# Mutations in a nanobody designed against Lentzea Imm1

The target is immunity protein Imm1 from Lentzea, possibly a single domain of it: MSELAREFLMYVHTRANDRSAKRECWSYTRGEVTLTLGLGPGVGFALWTDGGSEWITSGGTNEDPVTYETDEETTEDFPAGCEHPIEVIIGVLERFVEHEDRSSDVRWASFRAASTRE

The starting nanobody, numbered sequentially like the target, is: QVQLVESGGGLVQAGGSLRLSCAASGFTLSVWRMEWYRQAPGKEREGVASLARFGHGTRYADSVKGRFTISRDNAKNTVYLQMNSLKPEDTAVYYCNVKNTGSFGGPKEYWGQGTQVTVSA

In silico complex, binder last:
């Protein structure tokens, strides 16, 4: 496991312990795959992108779409059901950095491709 | 290894259309903020169009609203600028820009080399 991957894991664990954390997104790229984590207060989501396919965690706890800060002063909405307990999201990250695998311990749904907008 | 390559510029008559492309290699665009800028001779570079990181927002300069459309094709790892109803005032070098402020430990910004658009009266 690379030094950067270890640093990201440690960062996410720090954020998992912060119950006042704002909902923000962080991305980590390995080869052609980018894993984006939404990190919030005790919850989060994962978004997997691999060269034209986008998958987001599903079957989770939020009944309505949820808003995350995705860039400086920019927020975007993410689907109902995307959020899971942060420990689940840490497990997704661990699987990705150790094995390059999309975790089978959580459900995934297709994420709407922005290329079909406007 | 990161590369952004613009294409699709050229000479066009006023009222015409062009579609600019910006193809990315060495990374996946689908989680990056994507922007087009332009710079006319003797003027400052200005923002033209912006697409939010996850595709849920677009912004346009007032001078191009209703005429220009930013989009992306994730399968081709490419961002586009569709330019319709072109005017001589649109003459400029157009630059592709991508930003990812949420990339853990990675670079935050890349620019393309630019492509010339010339609109004749």
């Amino acid at each position: 496991m690379s030094e950067l991957a270890r640093e990201f894991l440690m960062y996410v664990h720090t954020r998992a312990n912060d119950r006042s954390a704002k909902r923000e997104c962080w991305s980590y790229t390995r080869g052609e795959v980018t894993l984006t984590l939404g990190l919030g207060p005790g919850v989060g989501f994962a978004l997997w992108t691999d060269g034209g396919s986008e998958w987001i965690t599903s079957g989770g706890t939020n009944e309505d779409p949820v808003t995350y800060e995705t860039d400086e002063e920019t927020t975007e909405d993410f689907p109902a059901g995307c959020e899971h307990p942060i420990e689940v999201i840490i497990g997704v990250l661990e699987r990705f950095v150790e094995h390059e695998d999309r975790s089978s311990d959580v459900r995934w749904a297709s994420f709407r491709a922005a290329s079909t907008r406007e | 290894q990161v590369q952004l390559v613009e294409s699709g510029g050229g000479l066009v008559q006023a009222g015409g259309s062009l579609r600019l492309s910006c193809a990315a290699s060495g990374f996946t665009l689908s989680v990056w903020r994507m922007e087009w800028y332009r710079q006319a001779p003797g003027k400052e570079r200005e923002g033209v169009a912006s697409l939010a990181r996850f595709g849920h927002g677009t912004r346009y300069a007032d001078s191009v609203k209703g005429r220009f459309t930013i989009s992306r094709d994730n399968a081709k790892n490419t961002v586009y600028l569709q330019m319709n109803s072109l005017k001589p005032e649109d003459t400029a070098v157009y630059y592709c820009n991508v930003k990812n402020t949420g990339s853990f430990g990675g670079p935050k910004e890349y620019w393309g080399q630019g492509t010339q658009v010339t609109v004749s009266a």

All structures and binding outcomes here are computed predictions, not assay measurements.

## F54M/G102Y

In CDR2, F54 packs against target T36, L47, T70, E76 and F78, while G102 in CDR3 forms a backbone hydrogen bond with target S27. Replacing them with methionine and tyrosine is predicted to be neutral, so the starting design remains the running best. M54 keeps target L47, E76 and F78, and Y102 adds packing around target W26 and a hydrogen bond to E69. Gains and losses may cancel.

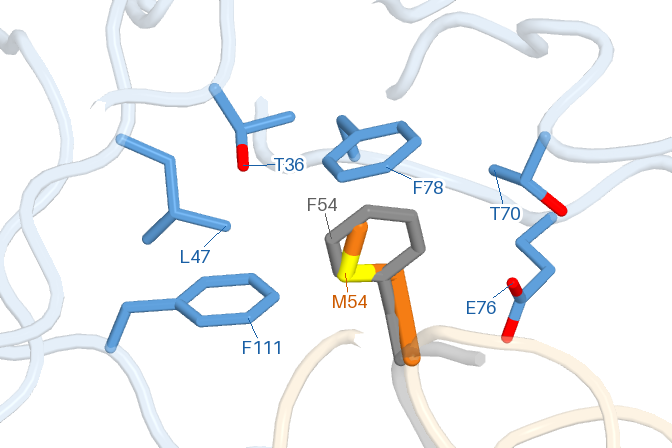
F54M beside target T36, L47, T70, E76 and F78, with the old side chain in gray, the new one in orange and target residues in blue. Here and below, any dashes link polar atoms that lie close in one sampled model; only those that persist from model to model count as bonds in the text.

## A52F/R53A

Both mutations lie in CDR2, where A52 rests on target E76 and R53 hydrogen-bonds to target S27, T70 and E76. Predicted binding is much weaker, and the pair is discarded. The binder cannot be placed reliably, leaving no contacts to show whether the added ring or the lost arginine is responsible.

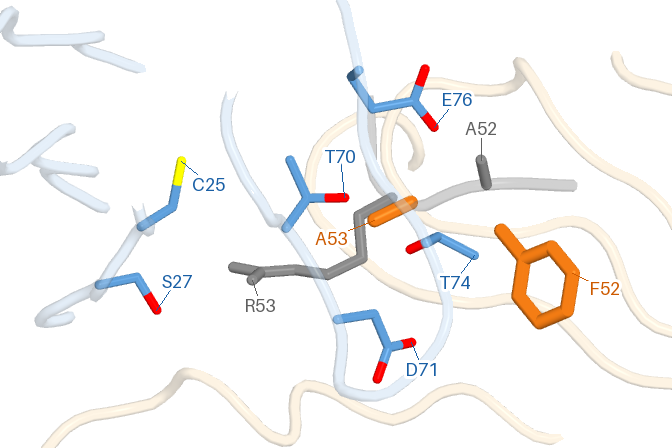
A52F/R53A near target S27, T70, T74 and E76.

## F104R

The ring of F104, in CDR3, lies against target L4, E7, F8, Y11 and W26, and its backbone pairs with S27. With arginine here the modelled interaction gets weaker, and F104 stays. R104 keeps the backbone bond but no longer packs on target L4 or E7. A flexible, charged side chain probably suits this largely hydrophobic patch less well than a flat ring.

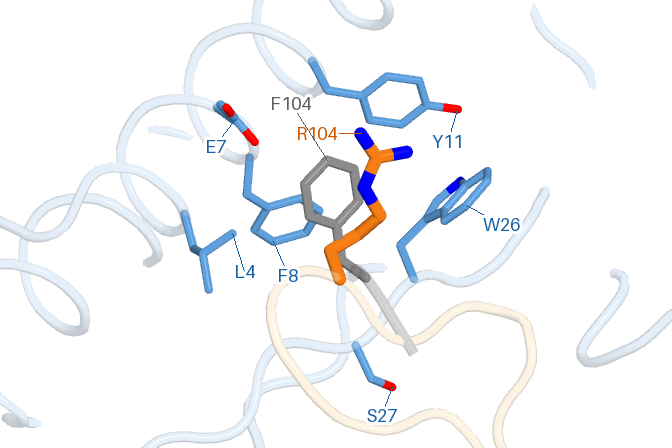
F104R among target L4, E7, F8, Y11 and W26.

## G55L

G55 in CDR2 hydrogen-bonds to target E76 through its backbone. Leucine leaves predicted binding about the same and is not kept. It retains that bond and reaches target F111, but the binder's H56 loses its contacts with target E76, which may offset the gain.

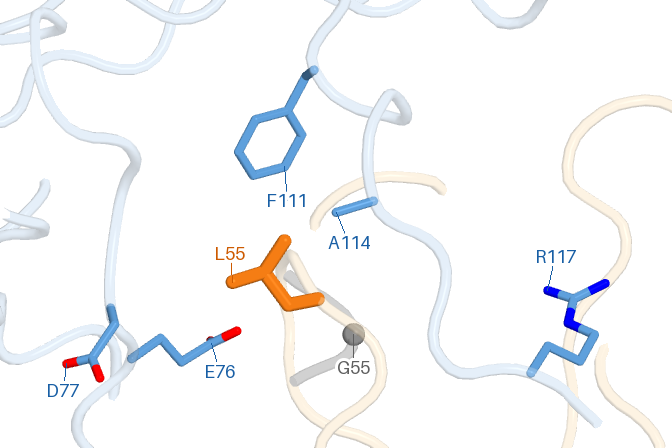
G55L near target E76, D77 and F111.

## R53H/F54K

These mutations replace the arginine bonded to target S27, T70 and E76 and the phenylalanine lying on target L47 and F78. The pair is predicted to be strongly deleterious and is dropped. No trustworthy arrangement of the complex emerges. Burying a lysine charge against nonpolar side chains could be costly, although neither mutation is isolated.

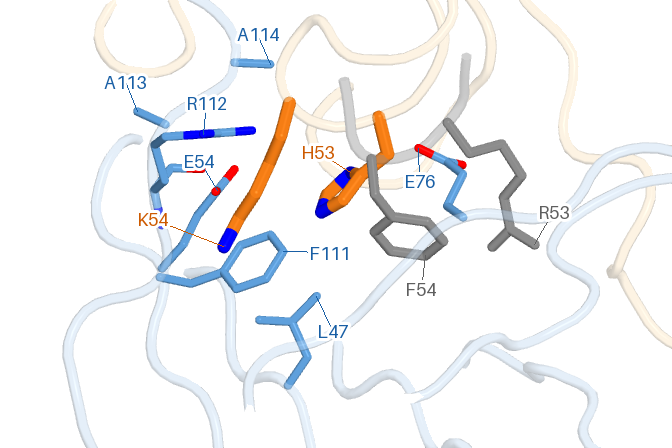
R53H/F54K laid onto the earlier design's pose, near target L47, E54, E76 and F111.

## V31A/F54H

V31 in CDR1 only grazes the target around T34, L47 and T49, whereas F54 packs closely on target L47 and F78. The modelled interaction gets much weaker, so both original residues stay. The binder's position is too uncertain to read contacts from. Histidine may be too polar for this site, but the shortened residue 31 could also contribute.

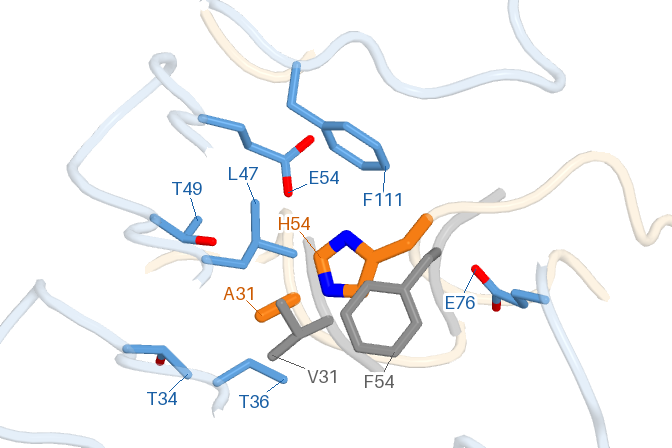
V31A/F54H with target T34, T36, L47, T49 and E76.

## R53P

Here R53 alone, with its hydrogen bonds to target S27, T70 and E76, is replaced. Proline is predicted to be neutral, and the running best is unchanged. P53 only packs on target T70, and binder residues 54 and 55 lose their backbone bonds to target E76. New contacts from F54 to target F111 and H56 to target E76 may compensate. The arginine thus appears dispensable.

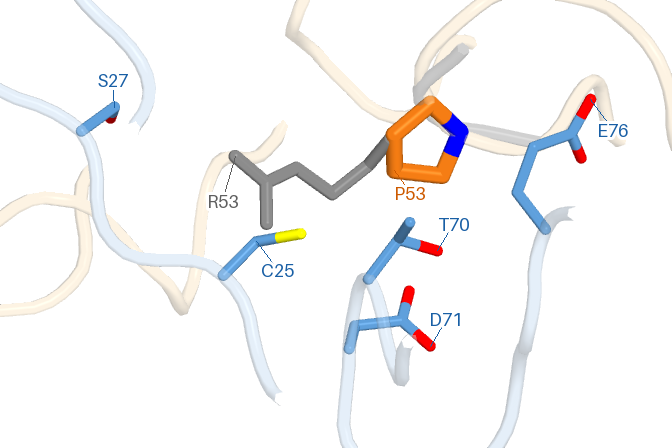
R53P beside target S27, T70, D71 and E76.

## A52K/G105W

A52 touches target E76, and G105 in CDR3 brushes target L4. Enlarging both makes no appreciable difference to predicted binding, and neither is retained. K52 bonds to the backbone of target T75, while W105 packs on target L4 and Y28 and bonds to E7. However, F104 loses target L4 and its backbone pairing with S27, so the new contacts seem merely to replace old ones.

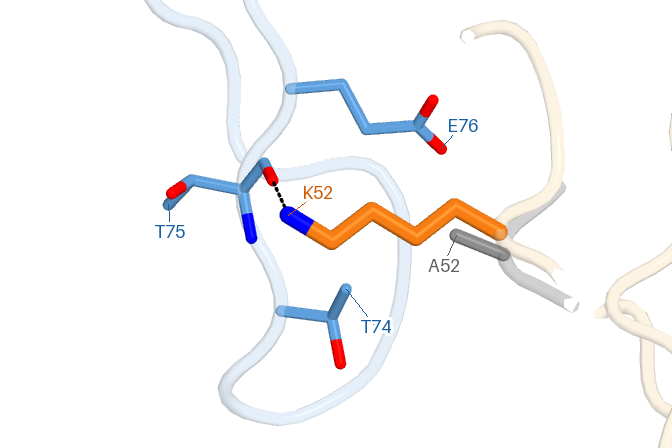
A52K next to target T74, T75 and E76.

## S30Q/G102K

S30 in CDR1 hydrogen-bonds to target E54, and G102 offers only its backbone to target S27. Predicted binding is stronger, and this design becomes the running best. Q30 keeps the bond to target E54, packs on T49 and G51, and bonds to the G51 backbone. K102 preserves the backbone pairing, lies along target C25 and W26, and forms a salt bridge with E24. Longer reach and complementary charge are plausible reasons, though either mutation could account for the gain.

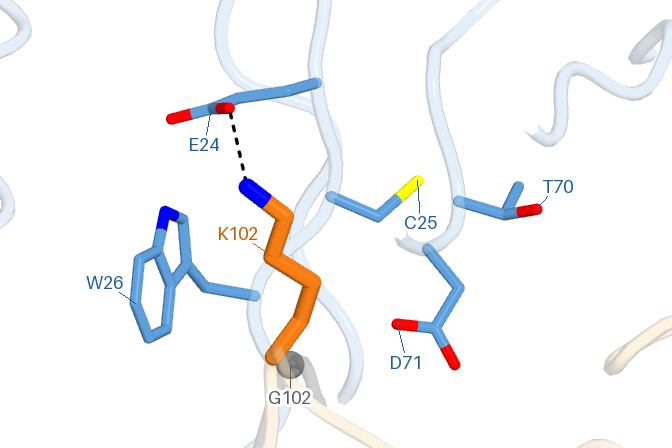
G102K beside target E24, C25 and W26.

## F54H/K102L

F54 now touches target F111 as well as its earlier partners, and K102 bridges to target E24. Changing them to histidine and leucine makes the modelled interaction much weaker, and the design is set aside. H54 packs only on target L47 and E76, while L102 keeps the backbone pairing but cannot form the salt bridge. Lost nonpolar packing and lost charge pairing may both matter.

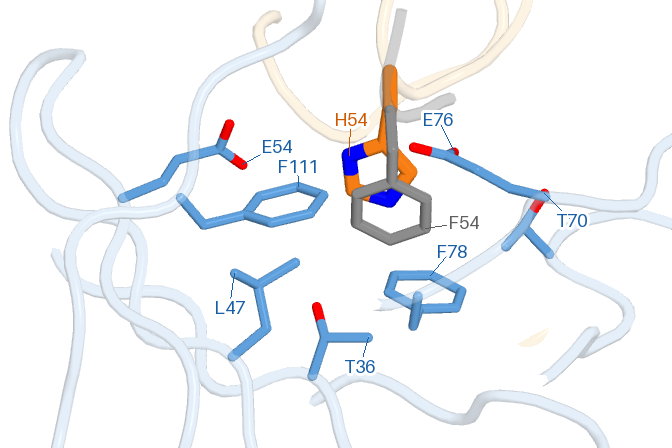
F54H among target T36, L47, T70, E76, F78 and F111.

## F54L/F104L

Leucine replaces both F54, on target L47 and F78, and F104, on target F8, Y11 and W26. Predicted binding is far weaker, so both rings stay. The model finds no dependable binding mode, which leaves the cause uncertain. Leucine is hydrophobic too, suggesting that shape or reach matters at one or both sites.

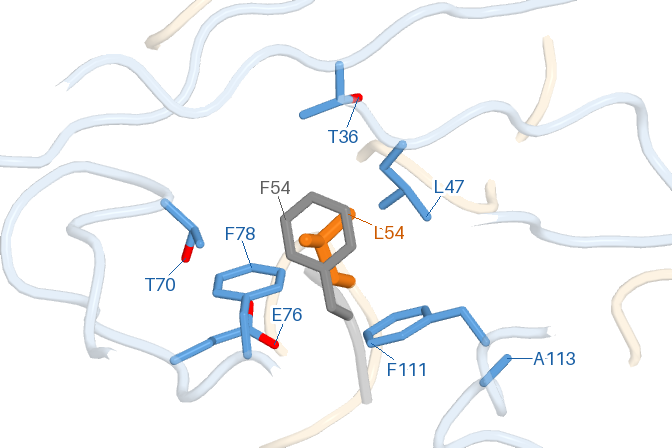
F54L near target T36, L47, E76, F78 and F111.

## S103D

S103 in CDR3 makes only glancing contact with target S27. Aspartate is predicted to be beneficial and joins the running best. D103 itself only skims target W26, S27 and T29, so its own contacts do not explain the gain. The effect may be indirect, since Q30 and T101 acquire hydrogen bonds to the backbone of target S53 and E72, respectively.

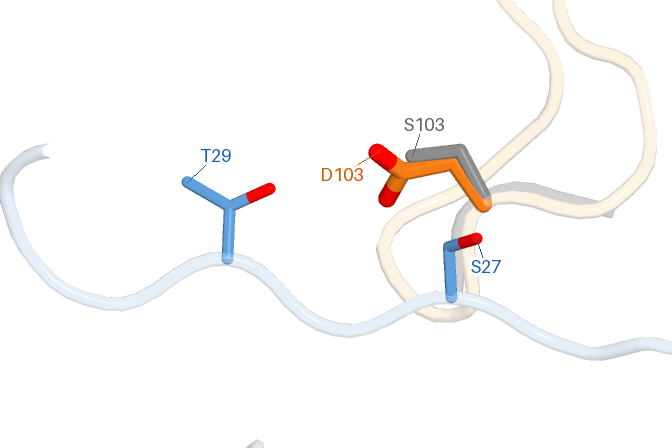
S103D beside target S27 and T29.

## K102G/F104L

K102 pairs with target E24, and F104 covers the patch around target F8 and W26. With glycine restored at 102 and leucine at 104, the modelled interaction gets much weaker, and neither is kept. Both backbone pairings with target S27 survive, but the salt bridge disappears and L104 falls short of target E7 and Y11. The side chains, then, probably supply something the backbone bonds cannot.

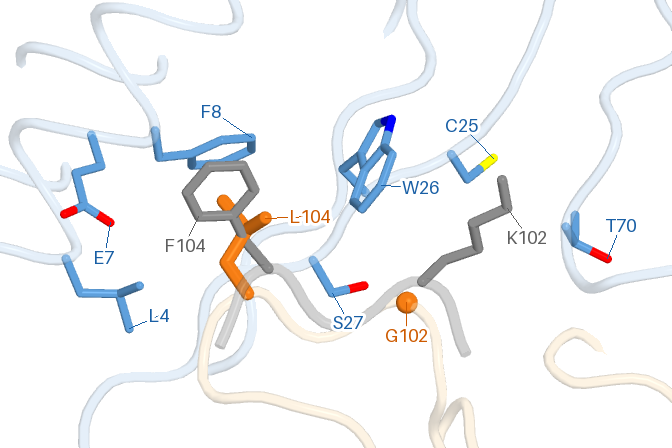
K102G/F104L with target L4, E7, F8, W26 and S27.

## T28N/A52T

T28 in CDR1 hardly touches target G51, and A52 sits against target E76. Together the mutations give stronger predicted binding and a new running best. N28 packs on target G51 and bonds to the backbone of E32. T52 packs on target T74 and E76 and hydrogen-bonds to the latter, while the binder's R33 regains its starting salt bridge with target D71. Small polar side chains seem to suit these polar surroundings, although their separate contributions are unknown.

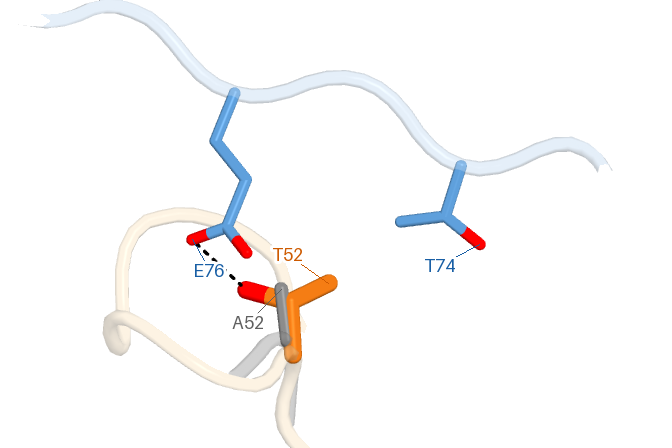
A52T next to target T74 and E76.

## F54M/T101N

F54 occupies the site around target L47 and F78, and T101 in CDR3 hydrogen-bonds to target D71. The pair is predicted to be beneficial and is carried into the running best. M54 retains target L47, T70, E76 and F78 but loses T36 and F111, and N101 is only just in contact with target D71. These reduced contacts do not explain the improvement, though flexible, nonpolar methionine appears compatible with the site.

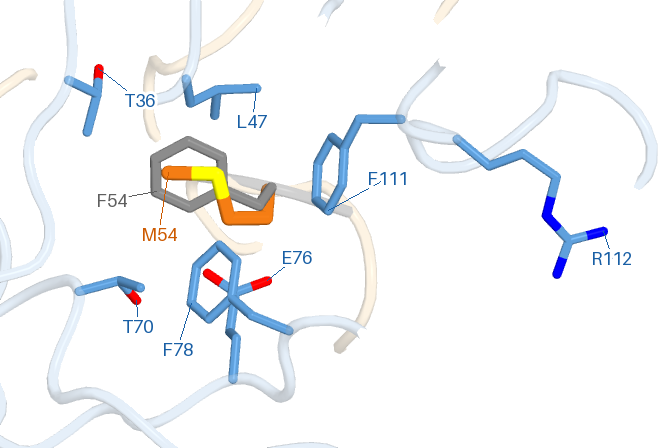
F54M among target T36, L47, T70, E76, F78 and F111.

## N28T/M54R

N28 contacts target E32 and G51, while M54 lies on target L47, T70, E76 and F78. Threonine and arginine make predicted binding much weaker and are rejected. T28 keeps the bond to target E32 but loses G51. R54 forms a salt bridge with target E76, yet abandons the other packing and approaches the like charge of target R112. The ion pair probably cannot repay those costs.

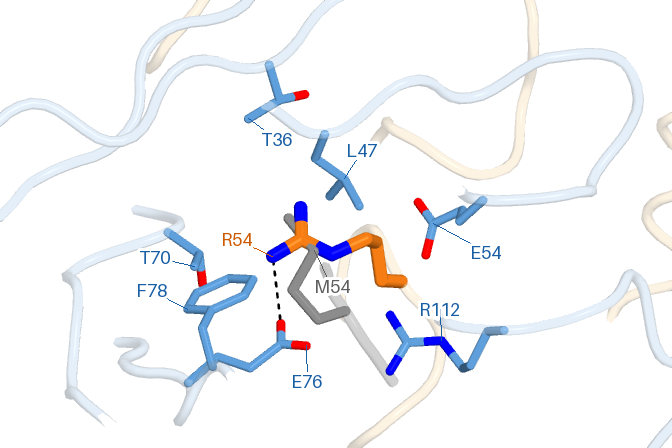
M54R with target L47, E76, F78 and R112.

## M54F/K102R

This design returns phenylalanine to the site around target L47 and F78 and replaces the lysine paired with target E24. The modelled interaction is essentially unchanged, so the running best stands. F54 keeps the methionine's contacts and adds target F111, and R102 bridges to target E69 instead of E24. Each substitution conserves the local chemistry, which may explain the tolerance.

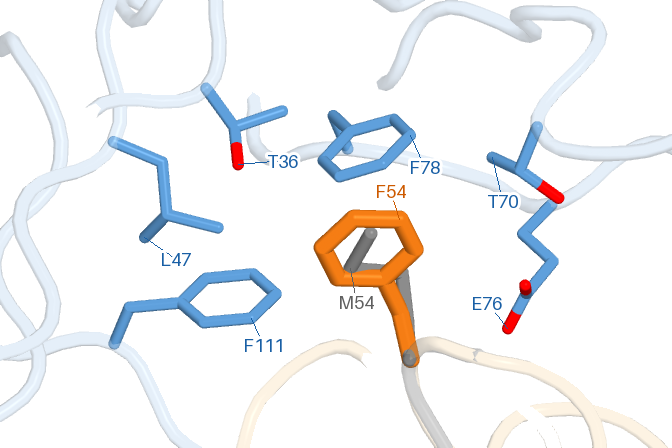
M54F beside target L47, T70, E76, F78 and F111.

## T52I/K102N

T52 hydrogen-bonds to target E76, and K102 forms its salt bridge with target E24. The combination is predicted to be strongly deleterious and goes no further. I52, lacking a hydroxyl, packs only on target T74, and M54 loses its backbone bond to target E76. N102 bonds to the backbone of target C25 but has no charge to offer E24. Polar contacts are lost in both loops, and either loss could be responsible.

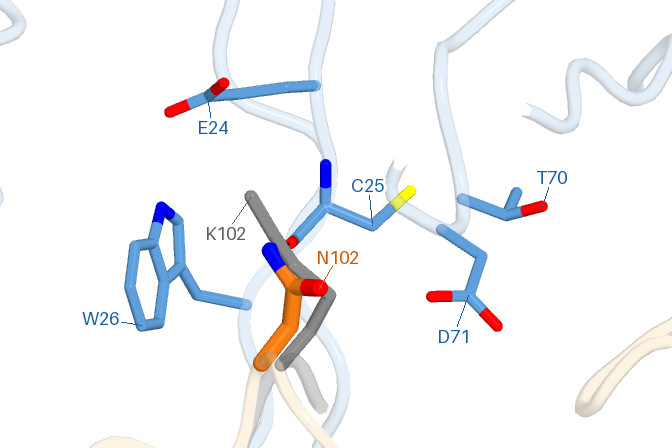
K102N near target E24, C25 and W26.

## N101K

N101 lies at the very edge of contact with target D71. Lysine is predicted to be neutral, and asparagine remains. Despite its charge, K101 scarcely engages target D71, and the binder's R33 loses its salt bridge to that residue. An acid nearby does not guarantee a useful ion pair.

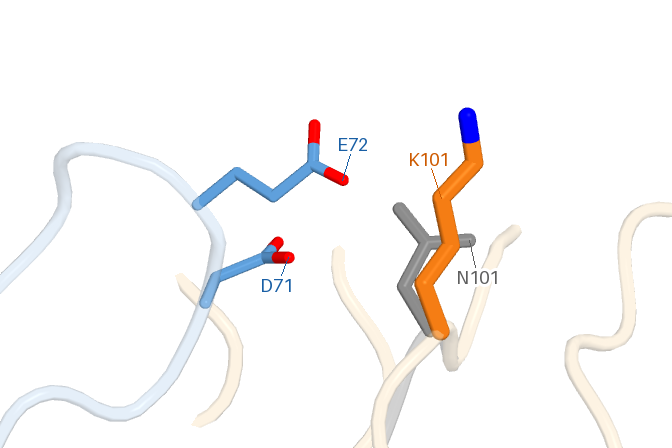
N101K near target D71 and E72.

## The best design and what Imm1 favors

The best design carries T28N/S30Q/A52T/F54M/T101N/G102K/S103D. Its predicted binding is much stronger than that of the starting nanobody, and its interface is modelled with confidence.

Its sequence is: QVQLVESGGGLVQAGGSLRLSCAASGFNLQVWRMEWYRQAPGKEREGVASLTRMGHGTRYADSVKGRFTISRDNAKNTVYLQMNSLKPEDTAVYYCNVKNNKDFGGPKEYWGQGTQVTVSA

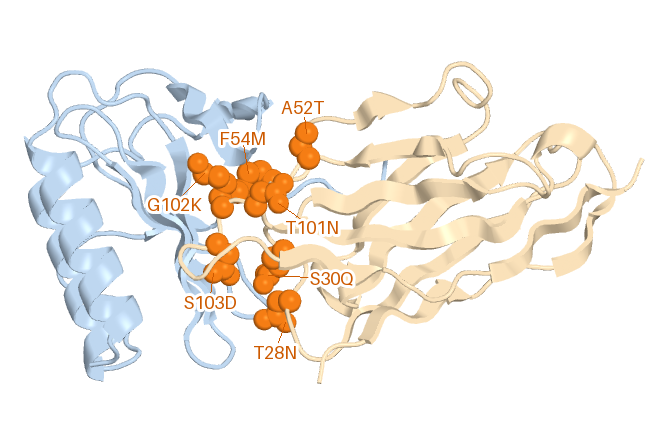
The whole final complex, with the target in pale blue, the binder in pale orange and side chains that differ from the start as orange spheres.

The predictions favor two hydrophobic anchors: phenylalanine at binder position 104, against target L4, F8, Y11 and W26, and methionine or phenylalanine at 54, against target L47 and F78. Around them, CDR3 pairs its backbone with target S27, and CDR2 bonds to target E76.

At binder position 102, they favor lysine or arginine, reaching target E24 or E69. Polar side chains suit the rim: N28 and Q30 at the target loops around E32 and G51, and T52 at target E76. These arrived in paired mutations, so their individual value is uncertain. Aspartate is favored at 103, apparently indirectly. The binder's R33 and framework N74 contact target D71 and E54, respectively, but are never mutated.

The predictions disfavor arginine at 104. Every design with histidine, lysine, arginine or leucine at 54, or with leucine at 104, also has much weaker predicted binding, although each includes a second mutation. The same holds for designs that exchange K102 for an uncharged residue. Added bulk at 55 or 105 brings no predicted gain and comes with the loss of neighboring contacts, so it is best avoided where it disturbs the anchors or their backbone bonds.